# Replacements in a nanobody against a YolD-like protein

This site on a YolD-like protein asks a binder to cover hydrophobic side chains that lie among charged ones. Tryptophan, phenylalanine, methionine and aliphatic residues offer surface to bury, but several glutamates, an aspartate and two lysines sit close by, and taking water away from those groups is costly unless they get polar partners in return.

All structures and effects described here come from computational prediction of the interface, and none is measured.

The target sequence is: MENQSWGTPKIEGRGMVKWQPFASLPEQFIGISEMINDLNKVPKPIVSEDMWEQIERGLIHSMQTHEEILISYYRDGLIHDMYINVQHIEPMLKTIYCTDAFGLNTEFKFDELINMY

The starting nanobody is: QVQLQESGGGLVQAGGSLRLSCKASGITLPILAMTWYRQAPGKERELVALIFGSSIAQTVDSVKGRFTISRDNVQNTVYLEMNNLKPEDTAVYYCNAEGQDGVTEYWGQGTQVTVSS

In silico complex, binder last:
Amino acid sequence: MENQSWGTPKIEGRGMVKWQPFASLPEQFIGISEMINDLNKVPKPIVSEDMWEQIERGLIHSMQTHEEILISYYRDGLIHDMYINVQHIEPMLKTIYCTDAFGLNTEFKFDELINMY
Amino acid sequence: QVQLQESGGGLVQAGGSLRLSCKASGITLPILAMTWYRQAPGKERELVALIFGSSIAQTVDSVKGRFTISRDNVQNTVYLEMNNLKPEDTAVYYCNAEGQDGVTEYWGQGTQVTVSS
């Protein structure tokens, strides 16, 4: 639970001994972490027409063959990778319905997909 | 400046066919999706068909099996093939293009389709 403002431990089990005498230091470190996270955010990548065609073929292939594929997607300012199995594509909702590596349902909007490996 | 120009509309008898075209020019941001809408007199504009990329396409139920959307990426043109036309298909048909930024949207001026009984 990283962004704990300090919901710190669990506090509620306040057994943590970490430098309570340095209360300001913990706050400083939390602020620094949040600032670093903001610095790691990137603008949404532009997906070339050729790359979208590659993504498109991979989605259709996964849906038809039930093979797992590795995608990259952009969400909340960050790029993520995930293995998915495509179950259904619903163009009117701009949505791709998938299962993740654990078999749990997940979904992506078309404009979130930026790469396929 | 991006411009969308529709063509192919006209007057046709019920049961007939038309092929609408929408050519995009001046594109500076890759287009994620192209969509056909229509608006009959006195009605709200409604979605008819959309295509993401080159092959992920869908039509609304009222025209399913009769209308087909396709895209020619070399010519930056989207087509709506309309078969077995009915008087209720009479409307002005508009082409729409959505950029990959999720915000930029372009509209054509529309082409009239009139289906006589």
């Amino acid at each position: 639970m990283e962004n704990q403002s300090w919901g710190t431990p669990k506090i509620e089990g306040r057994g943590m001994v970490k430098w309570q005498p340095f209360a300001s230091l913990p706050e400083q470190f939390i602020g620094i972490s949040e600032m670093i996270n903001d610095l790691n955010k990137v603008p949404k990548p532009i997906v070339s027409e050729d790359m979208w065609e590659q993504i498109e073929r991979g989605l259709i292939h996964s849906m038809q063959t039930h093979e797992e594929i590795l995608i990259s997607y952009y969400r909340d300012g960050l790029i993520h990778d995930m293995y998915i199995n495509v179950q259904h594509i619903e163009p009117m909702l701009k949505t791709i319905y998938c299962t993740d590596a654990f078999g749990l349902n997940t979904e992506f909007k078309f404009d979130e997909l930026i790469n396929m490996y | 400046q991006v411009q969308l120009q529709e063509s192919g509309g006209g007057l046709v008898q019920a049961g007939g066919s038309l092929r609408l075209s929408c050519k995009a020019s001046g594109i500076t941001l890759p287009i994620l999706a192209m969509t056909w809408y229509r608006q009959a007199p006195g009605k709200e504009r409604e979605l008819v068909a959309l295509i993401f990329g080159s092959s992920i396409a869908q039509t609304v139920d009222s025209v399913k099996g009769r209308f087909t959307i396709s895209r020619d990426n070399v010519q930056n043109t989207v087509y709506l093939e309309m078969n077995n036309l009915k008087p209720e298909d009479t409307a002005v048909y508009y082409c729409n293009a959505e950029g990959q930024d999720g915000v930029t949207e372009y509209w054509g001026q529309g082409t009239q389709v009139t289906v006589s009984s």

Numbering runs sequentially along each chain and follows no antibody scheme. In the starting model, the binder's second complementarity-determining region, CDR2, supplies much of the interface. Its Phe52 and Ile56 rest against target Pro91 and Phe110, while its Ser54 and Ser55 hydrogen-bond to target Glu56. CDR1, CDR3 and the framework add further contacts. Each trial is built on and compared with the reference, the best design up to that point, which is initially this nanobody.

## Phe52 to Gln and Gly53 to Met

Changing Phe52 to Gln and Gly53 to Met, both in CDR2, sharply decreases predicted affinity. In the reference, Phe52 lies against target Pro91, Lys94 and Phe110, and Gly53 only grazes target Trp52 and Glu56. The variant cannot be placed reliably on the target, so its contacts are unknown. Losing the aromatic ring, giving the glycine position a side chain, or both could be responsible. Neither replacement is kept.

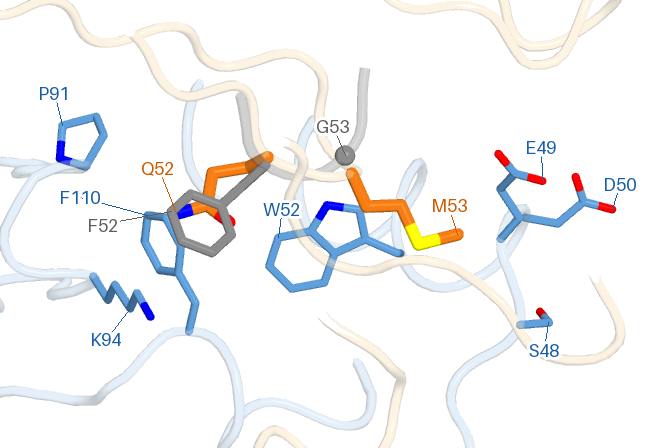
Phe52 to Gln and Gly53 to Met are laid onto the reference pose near target Glu49, Trp52, Pro91, Lys94 and Phe110, with old side chains gray, new ones orange and target residues blue. In every panel, a dashed line is a polar contact in that particular model; some don't hold up in repeat predictions, and the text doesn't count them.

## Ile56 to Phe

With Ile56 to Phe in CDR2, the nanobody is predicted to bind more tightly. Isoleucine contacts target Glu56, Pro91 and Phe110. Phenylalanine keeps Glu56 and Phe110 and reaches target Leu59, Ile60 and Ile89, a hydrophobic patch spanning a helix and a strand. Covering that patch probably outweighs the loss of a backbone hydrogen bond from binder Ser55 to target Glu56. This variant becomes the reference.

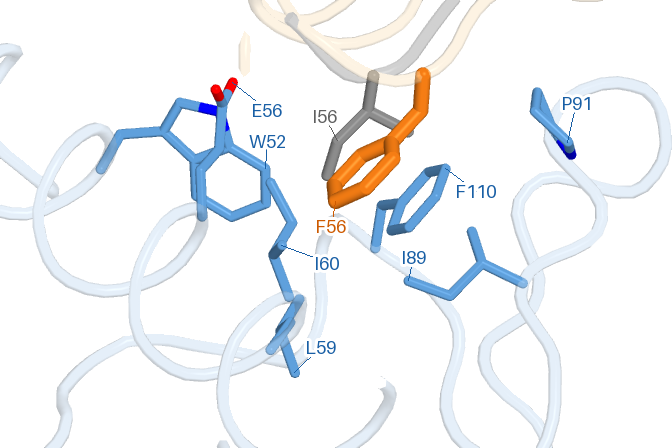
Ile56 to Phe is shown among target Glu56, Leu59, Ile60, Ile89, Pro91 and Phe110.

## Gly53 to Gln

Gly53 to Gln in CDR2 gives a much poorer predicted binder and is dropped. The glycine makes only marginal contact with target Trp52 and Glu56, yet with glutamine there the model finds no dependable arrangement of the complex. Glycine may matter for the loop shape or close approach it allows, which its contacts alone would not reveal.

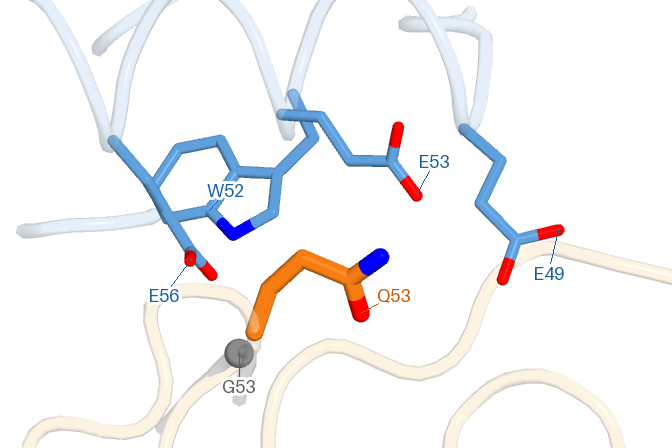
Gly53 to Gln is laid onto the reference pose beside target Glu49, Trp52, Glu53 and Glu56.

## Phe56 to His and Glu98 to Tyr

This trial pairs Phe56 to His in CDR2 with Glu98 to Tyr in CDR3, and predicted affinity falls steeply. The variant's position on the target is uncertain. Histidine puts a smaller, polar ring where phenylalanine covers the hydrophobic patch, and tyrosine cannot reproduce the salt bridge from Glu98 to target Lys94. Either could contribute, and the pair is discarded.

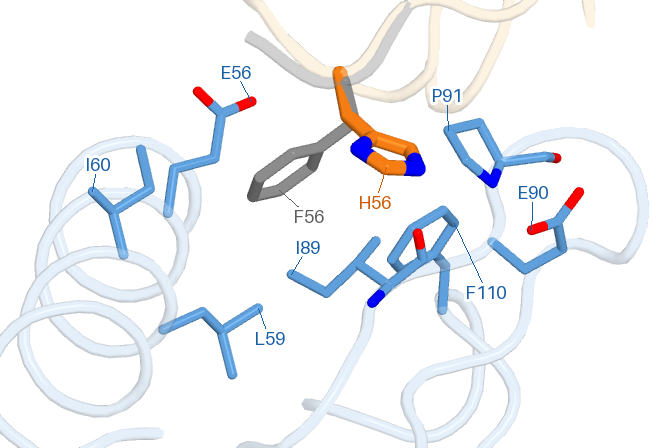
Phe56 to His is superposed on the reference pose near target Glu56, Leu59, Ile60, Ile89 and Phe110.

## Ser54 to Lys

Predicted affinity is essentially unchanged by Ser54 to Lys in CDR2. Serine hydrogen-bonds to target Glu56 through both backbone and side chain. Lysine retains the backbone bond and trades the other for a salt bridge with target Glu53. The exchange appears to be about even, and the reference keeps serine.

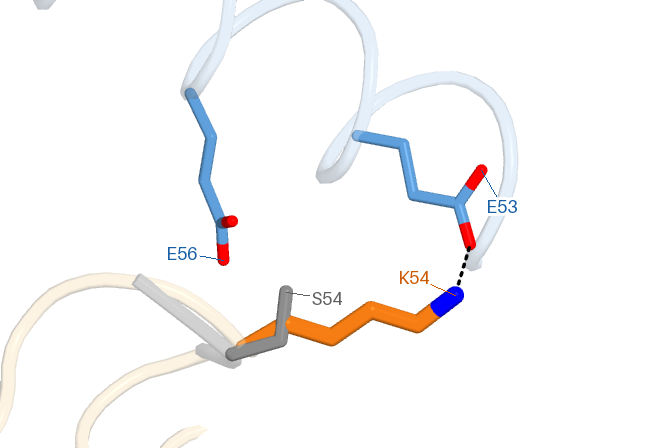
Ser54 to Lys is shown with target Glu53 and Glu56.

## Leu29 to Lys and Thr59 to Val

Together, Leu29 to Lys in CDR1 and Thr59 to Val in CDR2 make little difference to predicted binding. Leu29 brushes target Ile46, and the lysine finds no consistent partner. Threonine and valine alike only skim target Met92. Both positions seem too peripheral for these replacements to matter, and neither is carried forward.

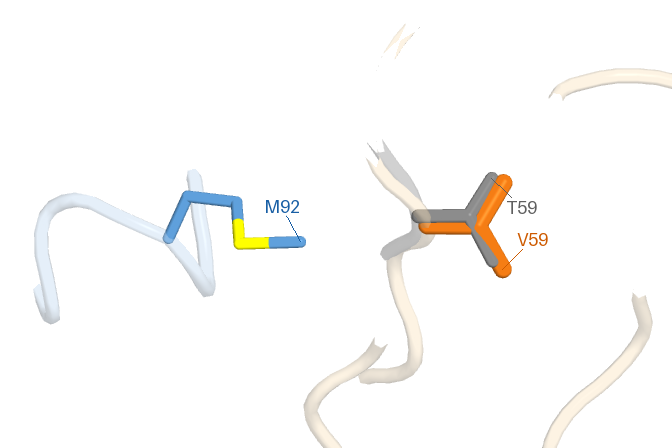
Thr59 to Val is shown next to target Met92.

## Glu98 to Ser

The CDR3 replacement Glu98 to Ser is expected to hurt binding. Glutamate forms a salt bridge with target Lys94, which the short, neutral serine scarcely reaches. Because this replacement is made alone, it suggests that the charge pair is useful. Glu98 stays.

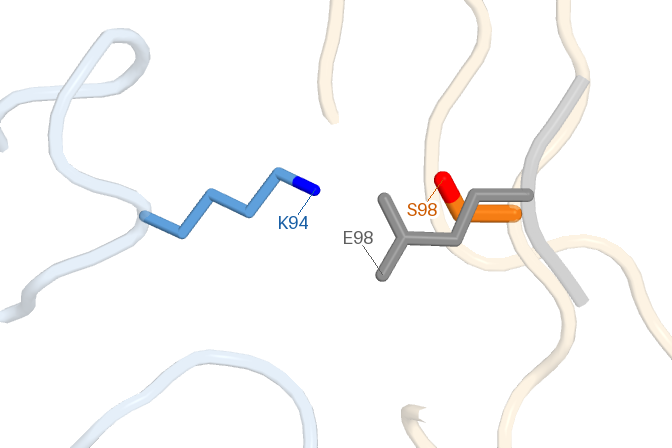
Glu98 to Ser is shown with target Lys94.

## Gly53 to Asn

Changing Gly53 to Asn yields a nanobody predicted to bind far more weakly. In place of glycine's light contact with target Trp52 and Glu56, there is no trustworthy bound structure to inspect. Asparagine can often adopt backbone angles otherwise typical of glycine, but that ability appears insufficient here, and the reference stands.

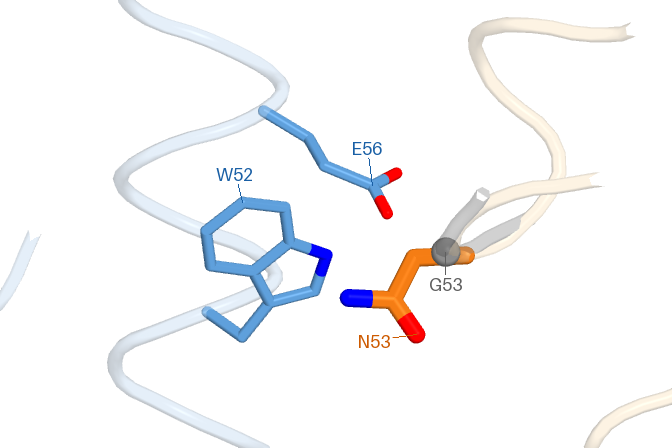
Gly53 to Asn is laid onto the reference pose by target Trp52 and Glu56.

## Gly53 to Ser

Gly53 to Ser also brings a large decrease in predicted affinity. Again the complex is too uncertain for contacts to be assigned. That even a small polar side chain is so costly suggests this part of CDR2 is sensitive to local geometry as it passes the target helix. Glycine is retained.

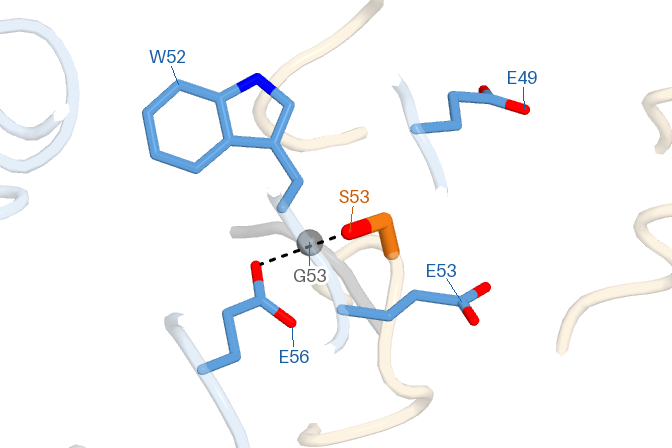
Gly53 to Ser is shown near target Glu49, Trp52, Glu53 and Glu56.

## Ala57 to Pro and Gln58 to Asp

Combining Ala57 to Pro with Gln58 to Asp in CDR2 increases predicted affinity. Position 57 hardly meets target Pro91 before or after. Asp58 stays against target Pro91 and Met92, but it lacks glutamine's hydrogen bonds to target Glu90 and the Met92 backbone, and it brings a negative charge close to Glu90.

These contacts do not explain the gain. Proline might stiffen the loop in a useful shape, but neither replacement is tested alone. Both enter the reference.

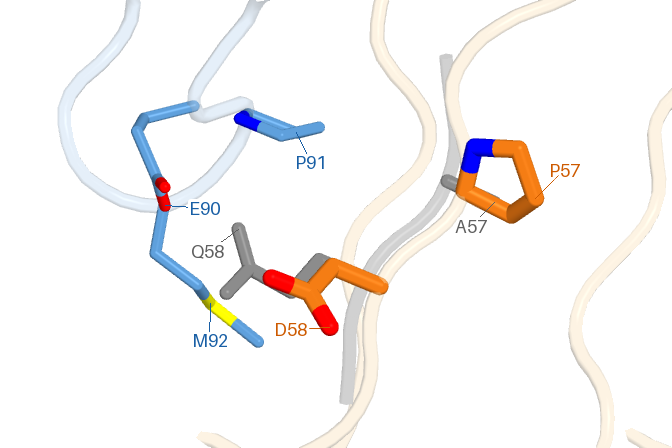
Ala57 to Pro and Gln58 to Asp are shown with target Glu90, Pro91 and Met92.

## Gly53 to Lys

On the updated reference, Gly53 to Lys makes a poorer predicted binder. Where glycine just brushes target Glu56, lysine makes a backbone hydrogen bond to it, leans on target Trp52 and forms a salt bridge with target Glu49.

Contacts shift elsewhere too. Binder Phe52, Phe56 and Gln100 gain packing against target Lys94, Phe110 and Trp52, respectively, but Phe56 leaves target Leu59 and Gln100 loses its hydrogen bond to the backbone of target Val47. Accommodating lysine may cost more than its new interactions return, and it is not kept.

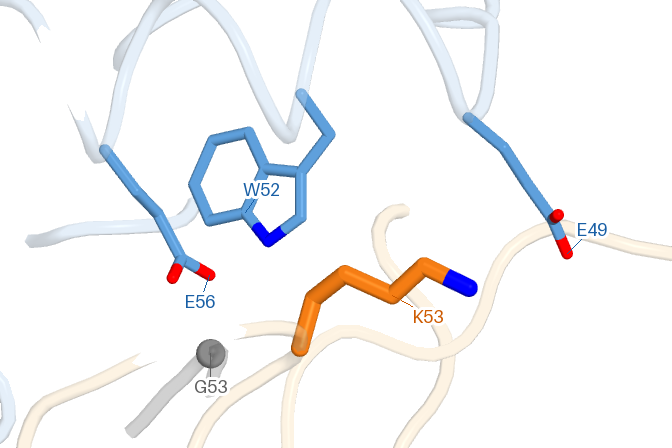
Gly53 to Lys is shown beside target Glu49, Trp52 and Glu56.

## Leu32 to Tyr and Gly53 to Arg

Leu32 to Tyr in CDR1, made with Gly53 to Arg in CDR2, leaves predicted affinity about level. Tyrosine keeps leucine's contacts with target Trp52 and Asp111 and adds target Phe110. Arginine lies against target Trp52 and forms salt bridges with target Glu49 and Glu56.

Pairing with the acidic helix may offset the cost of giving up glycine, or the tyrosine may compensate. Either way, the model can fit a large residue at position 53 in this setting. The reference is unchanged.

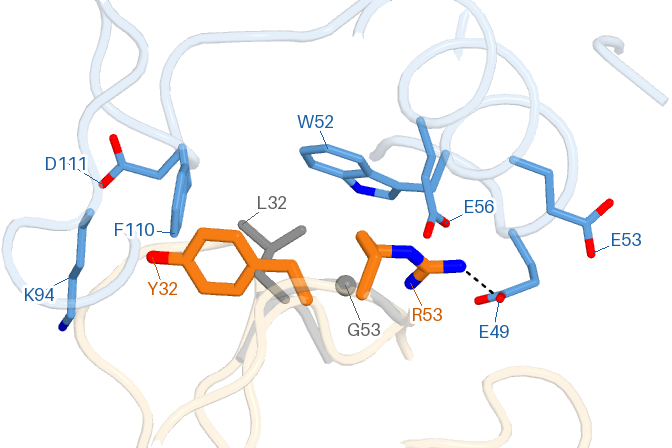
Leu32 to Tyr and Gly53 to Arg are shown among target Glu49, Trp52, Glu56, Phe110 and Asp111.

## Leu32 to Asn and Asp101 to Gly

A variant carrying Leu32 to Asn in CDR1 and Asp101 to Gly in CDR3 is predicted to bind about as well as the reference. Asparagine gives up packing against target Asp111 but stays on target Trp52 and hydrogen-bonds to it. Position 101 remains at the fringe of target Lys44 and Asp111, while binder Phe56 picks up target Phe110. Both positions appear tolerant, though the pair is not adopted.

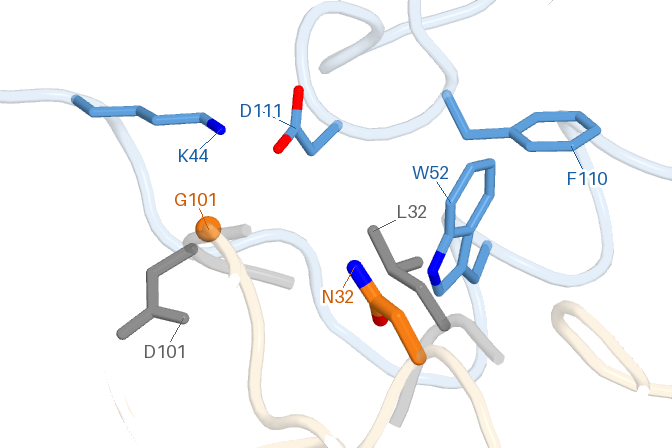
Leu32 to Asn and Asp101 to Gly are shown with target Lys44, Trp52, Phe110 and Asp111.

## Ser54 to Arg

Ser54 to Arg in CDR2 is neutral for predicted binding. The backbone hydrogen bond to target Glu56 survives, the side-chain one disappears, and arginine forms no salt bridge. Elsewhere, binder Pro30 and Phe56 gain contact with target Ile46 and Phe110, respectively, and binder Phe52 exchanges target Trp52 for Lys94. As with lysine, the backbone seems to be what counts at this position. Serine remains.

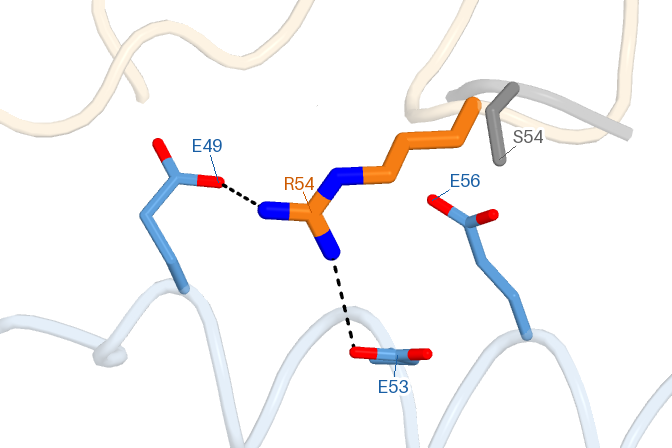
Ser54 to Arg is shown near target Glu49, Glu53 and Glu56.

## Phe56 to Val

The CDR2 replacement Phe56 to Val is expected to hurt binding severely. In this reference, phenylalanine contacts target Glu56, Leu59, Ile60, Ile89 and Pro91, whereas the valine variant has no reliable placement. Valine is smaller than both phenylalanine and the original isoleucine, so it probably lacks the reach to cover the patch despite being hydrophobic. Phe56 is kept.

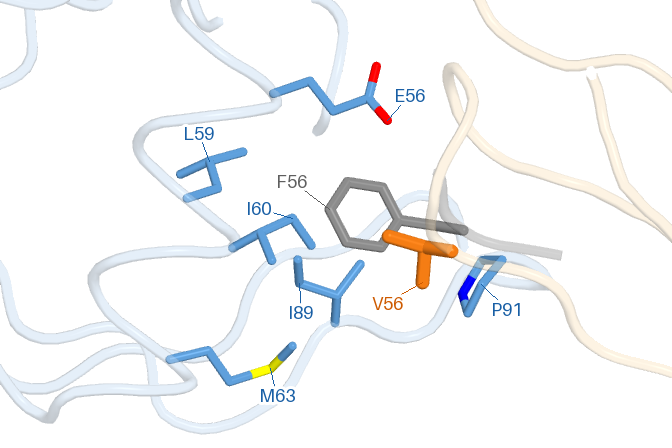
Phe56 to Val is laid onto the reference pose among target Glu56, Leu59, Ile60, Met63, Ile89 and Pro91.

## Phe52 to Tyr

Changing Phe52 to Tyr in CDR2 produces a better predicted binder. The reference's phenylalanine sits against target Trp52 and Phe110, while tyrosine lies against target Pro91, Lys94 and Phe110. Binder Pro30, Leu50 and Phe56 also gain packing against target Ile46, Met92 and Phe110, respectively.

No hydrogen bond to the target appears for the added hydroxyl, so the benefit may come from better seating of the interface as a whole. Tyr52 joins the reference.

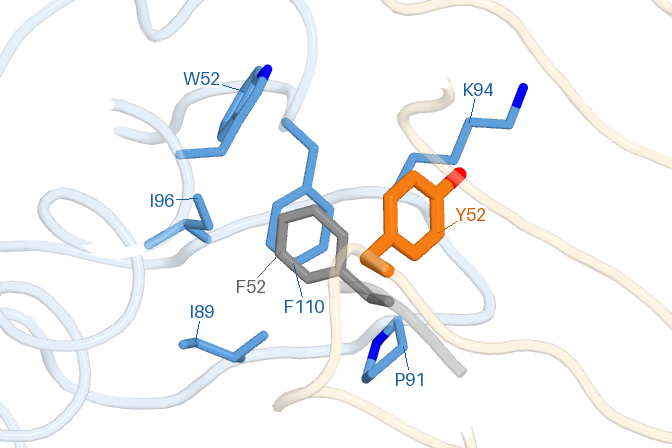
Phe52 to Tyr is shown with target Trp52, Pro91, Lys94 and Phe110.

## Ser55 to Asp

Predicted affinity decreases with Ser55 to Asp in CDR2. Serine rests against target Glu56 and hydrogen-bonds to it through backbone and side chain. Aspartate keeps the backbone bond and adds contact with target Ile60, but it replaces a hydrogen-bond donor with a negative charge beside the glutamate. Repulsion and the lost bond are the likely costs, and the reference retains Ser55.

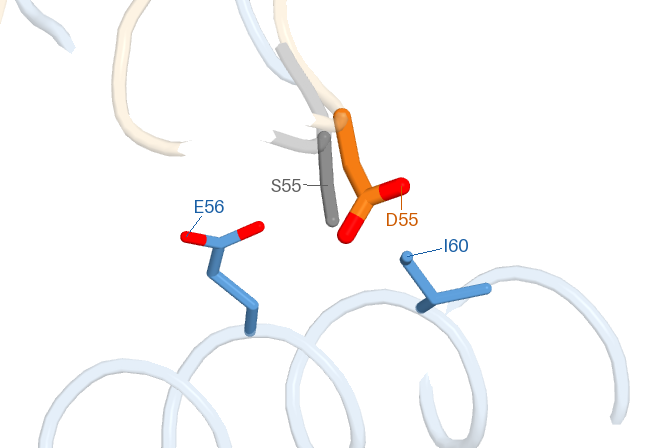
Ser55 to Asp is shown beside target Glu56 and Ile60.

## Ser54 to Arg alongside Tyr52

Tried with Tyr52 in place, Ser54 to Arg again leaves predicted affinity much the same. Arginine preserves only the backbone hydrogen bond to target Glu56. This supports the inference that the serine hydroxyl is dispensable, and that positive charge near an acidic surface need not help. The replacement is set aside.

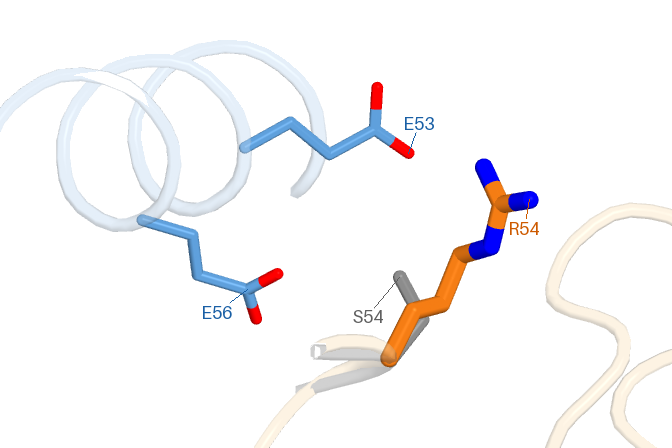
Ser54 to Arg is shown with target Glu53 and Glu56.

## Tyr52 to His

With Tyr52 to His in CDR2, the nanobody is predicted to bind more weakly. Like tyrosine, histidine contacts target Pro91, Lys94 and Phe110, and it adds a hydrogen bond to the Pro91 backbone. Binder Glu98 is no longer close to the like charge of target Asp111, but binder Leu32 loses contact with target Phe110. The smaller, more polar ring may bury this surface less effectively, outweighing the polar gains. Tyr52 stays.

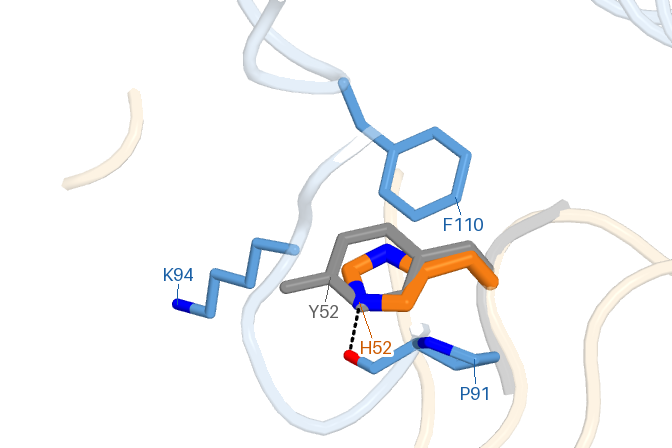
Tyr52 to His is shown against target Pro91, Lys94 and Phe110.

## The resulting design

The best design overall carries Phe52 to Tyr, Ile56 to Phe, Ala57 to Pro and Gln58 to Asp, all in CDR2. It is a far better predicted binder than the starting nanobody, and its interface is modelled with confidence.

Its sequence is: QVQLQESGGGLVQAGGSLRLSCKASGITLPILAMTWYRQAPGKERELVALIYGSSFPDTVDSVKGRFTISRDNVQNTVYLEMNNLKPEDTAVYYCNAEGQDGVTEYWGQGTQVTVSS

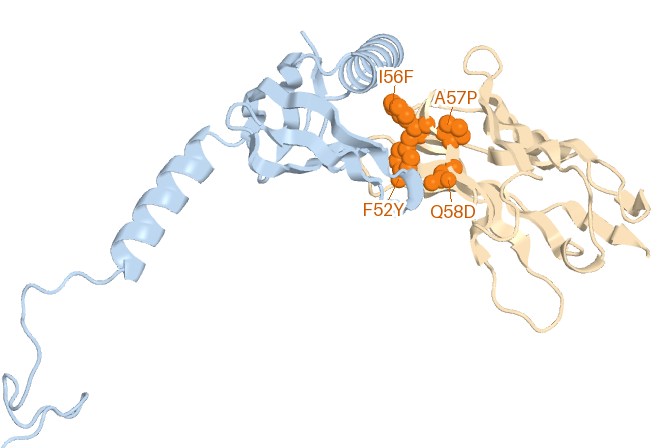
The whole complex is shown with the target pale blue, the binder pale orange and the replaced side chains Tyr52, Phe56, Pro57 and Asp58 as orange spheres.

## What this target wants from a binder

The predictions favor large aromatic side chains at binder positions 52 and 56. Phe56 covers target Leu59, Ile60, Ile89 and Phe110, and Tyr52 covers target Pro91, Lys94 and Phe110. Pro57 and Asp58 are favored as a pair, for reasons that remain unclear. Binder Leu47 and Leu50 also lie against target Met92, though neither is varied.

Around this core, the predictions favor specific polar partners: a hydrogen-bond donor such as Ser55 for target Glu56, and an acidic residue such as Glu98 for target Lys94. Binder position 54 accepts serine, lysine or arginine while keeping its backbone bond to target Glu56. Positions 29, 32, 59 and 101 look permissive, on the evidence of paired replacements only.

Glycine is the safest choice at binder position 53, where every lone replacement lowers predicted affinity and arginine only breaks even in the company of Tyr32. The predictions also argue against a small side chain at 56, histidine at 52, a negative charge at 55 and loss of the charge at 98. Extra salt bridges to the target's acidic helix bring no net predicted gain in these trials, so the favored binder covers the hydrophobic surface well and keeps its partners for target Glu56 and Lys94.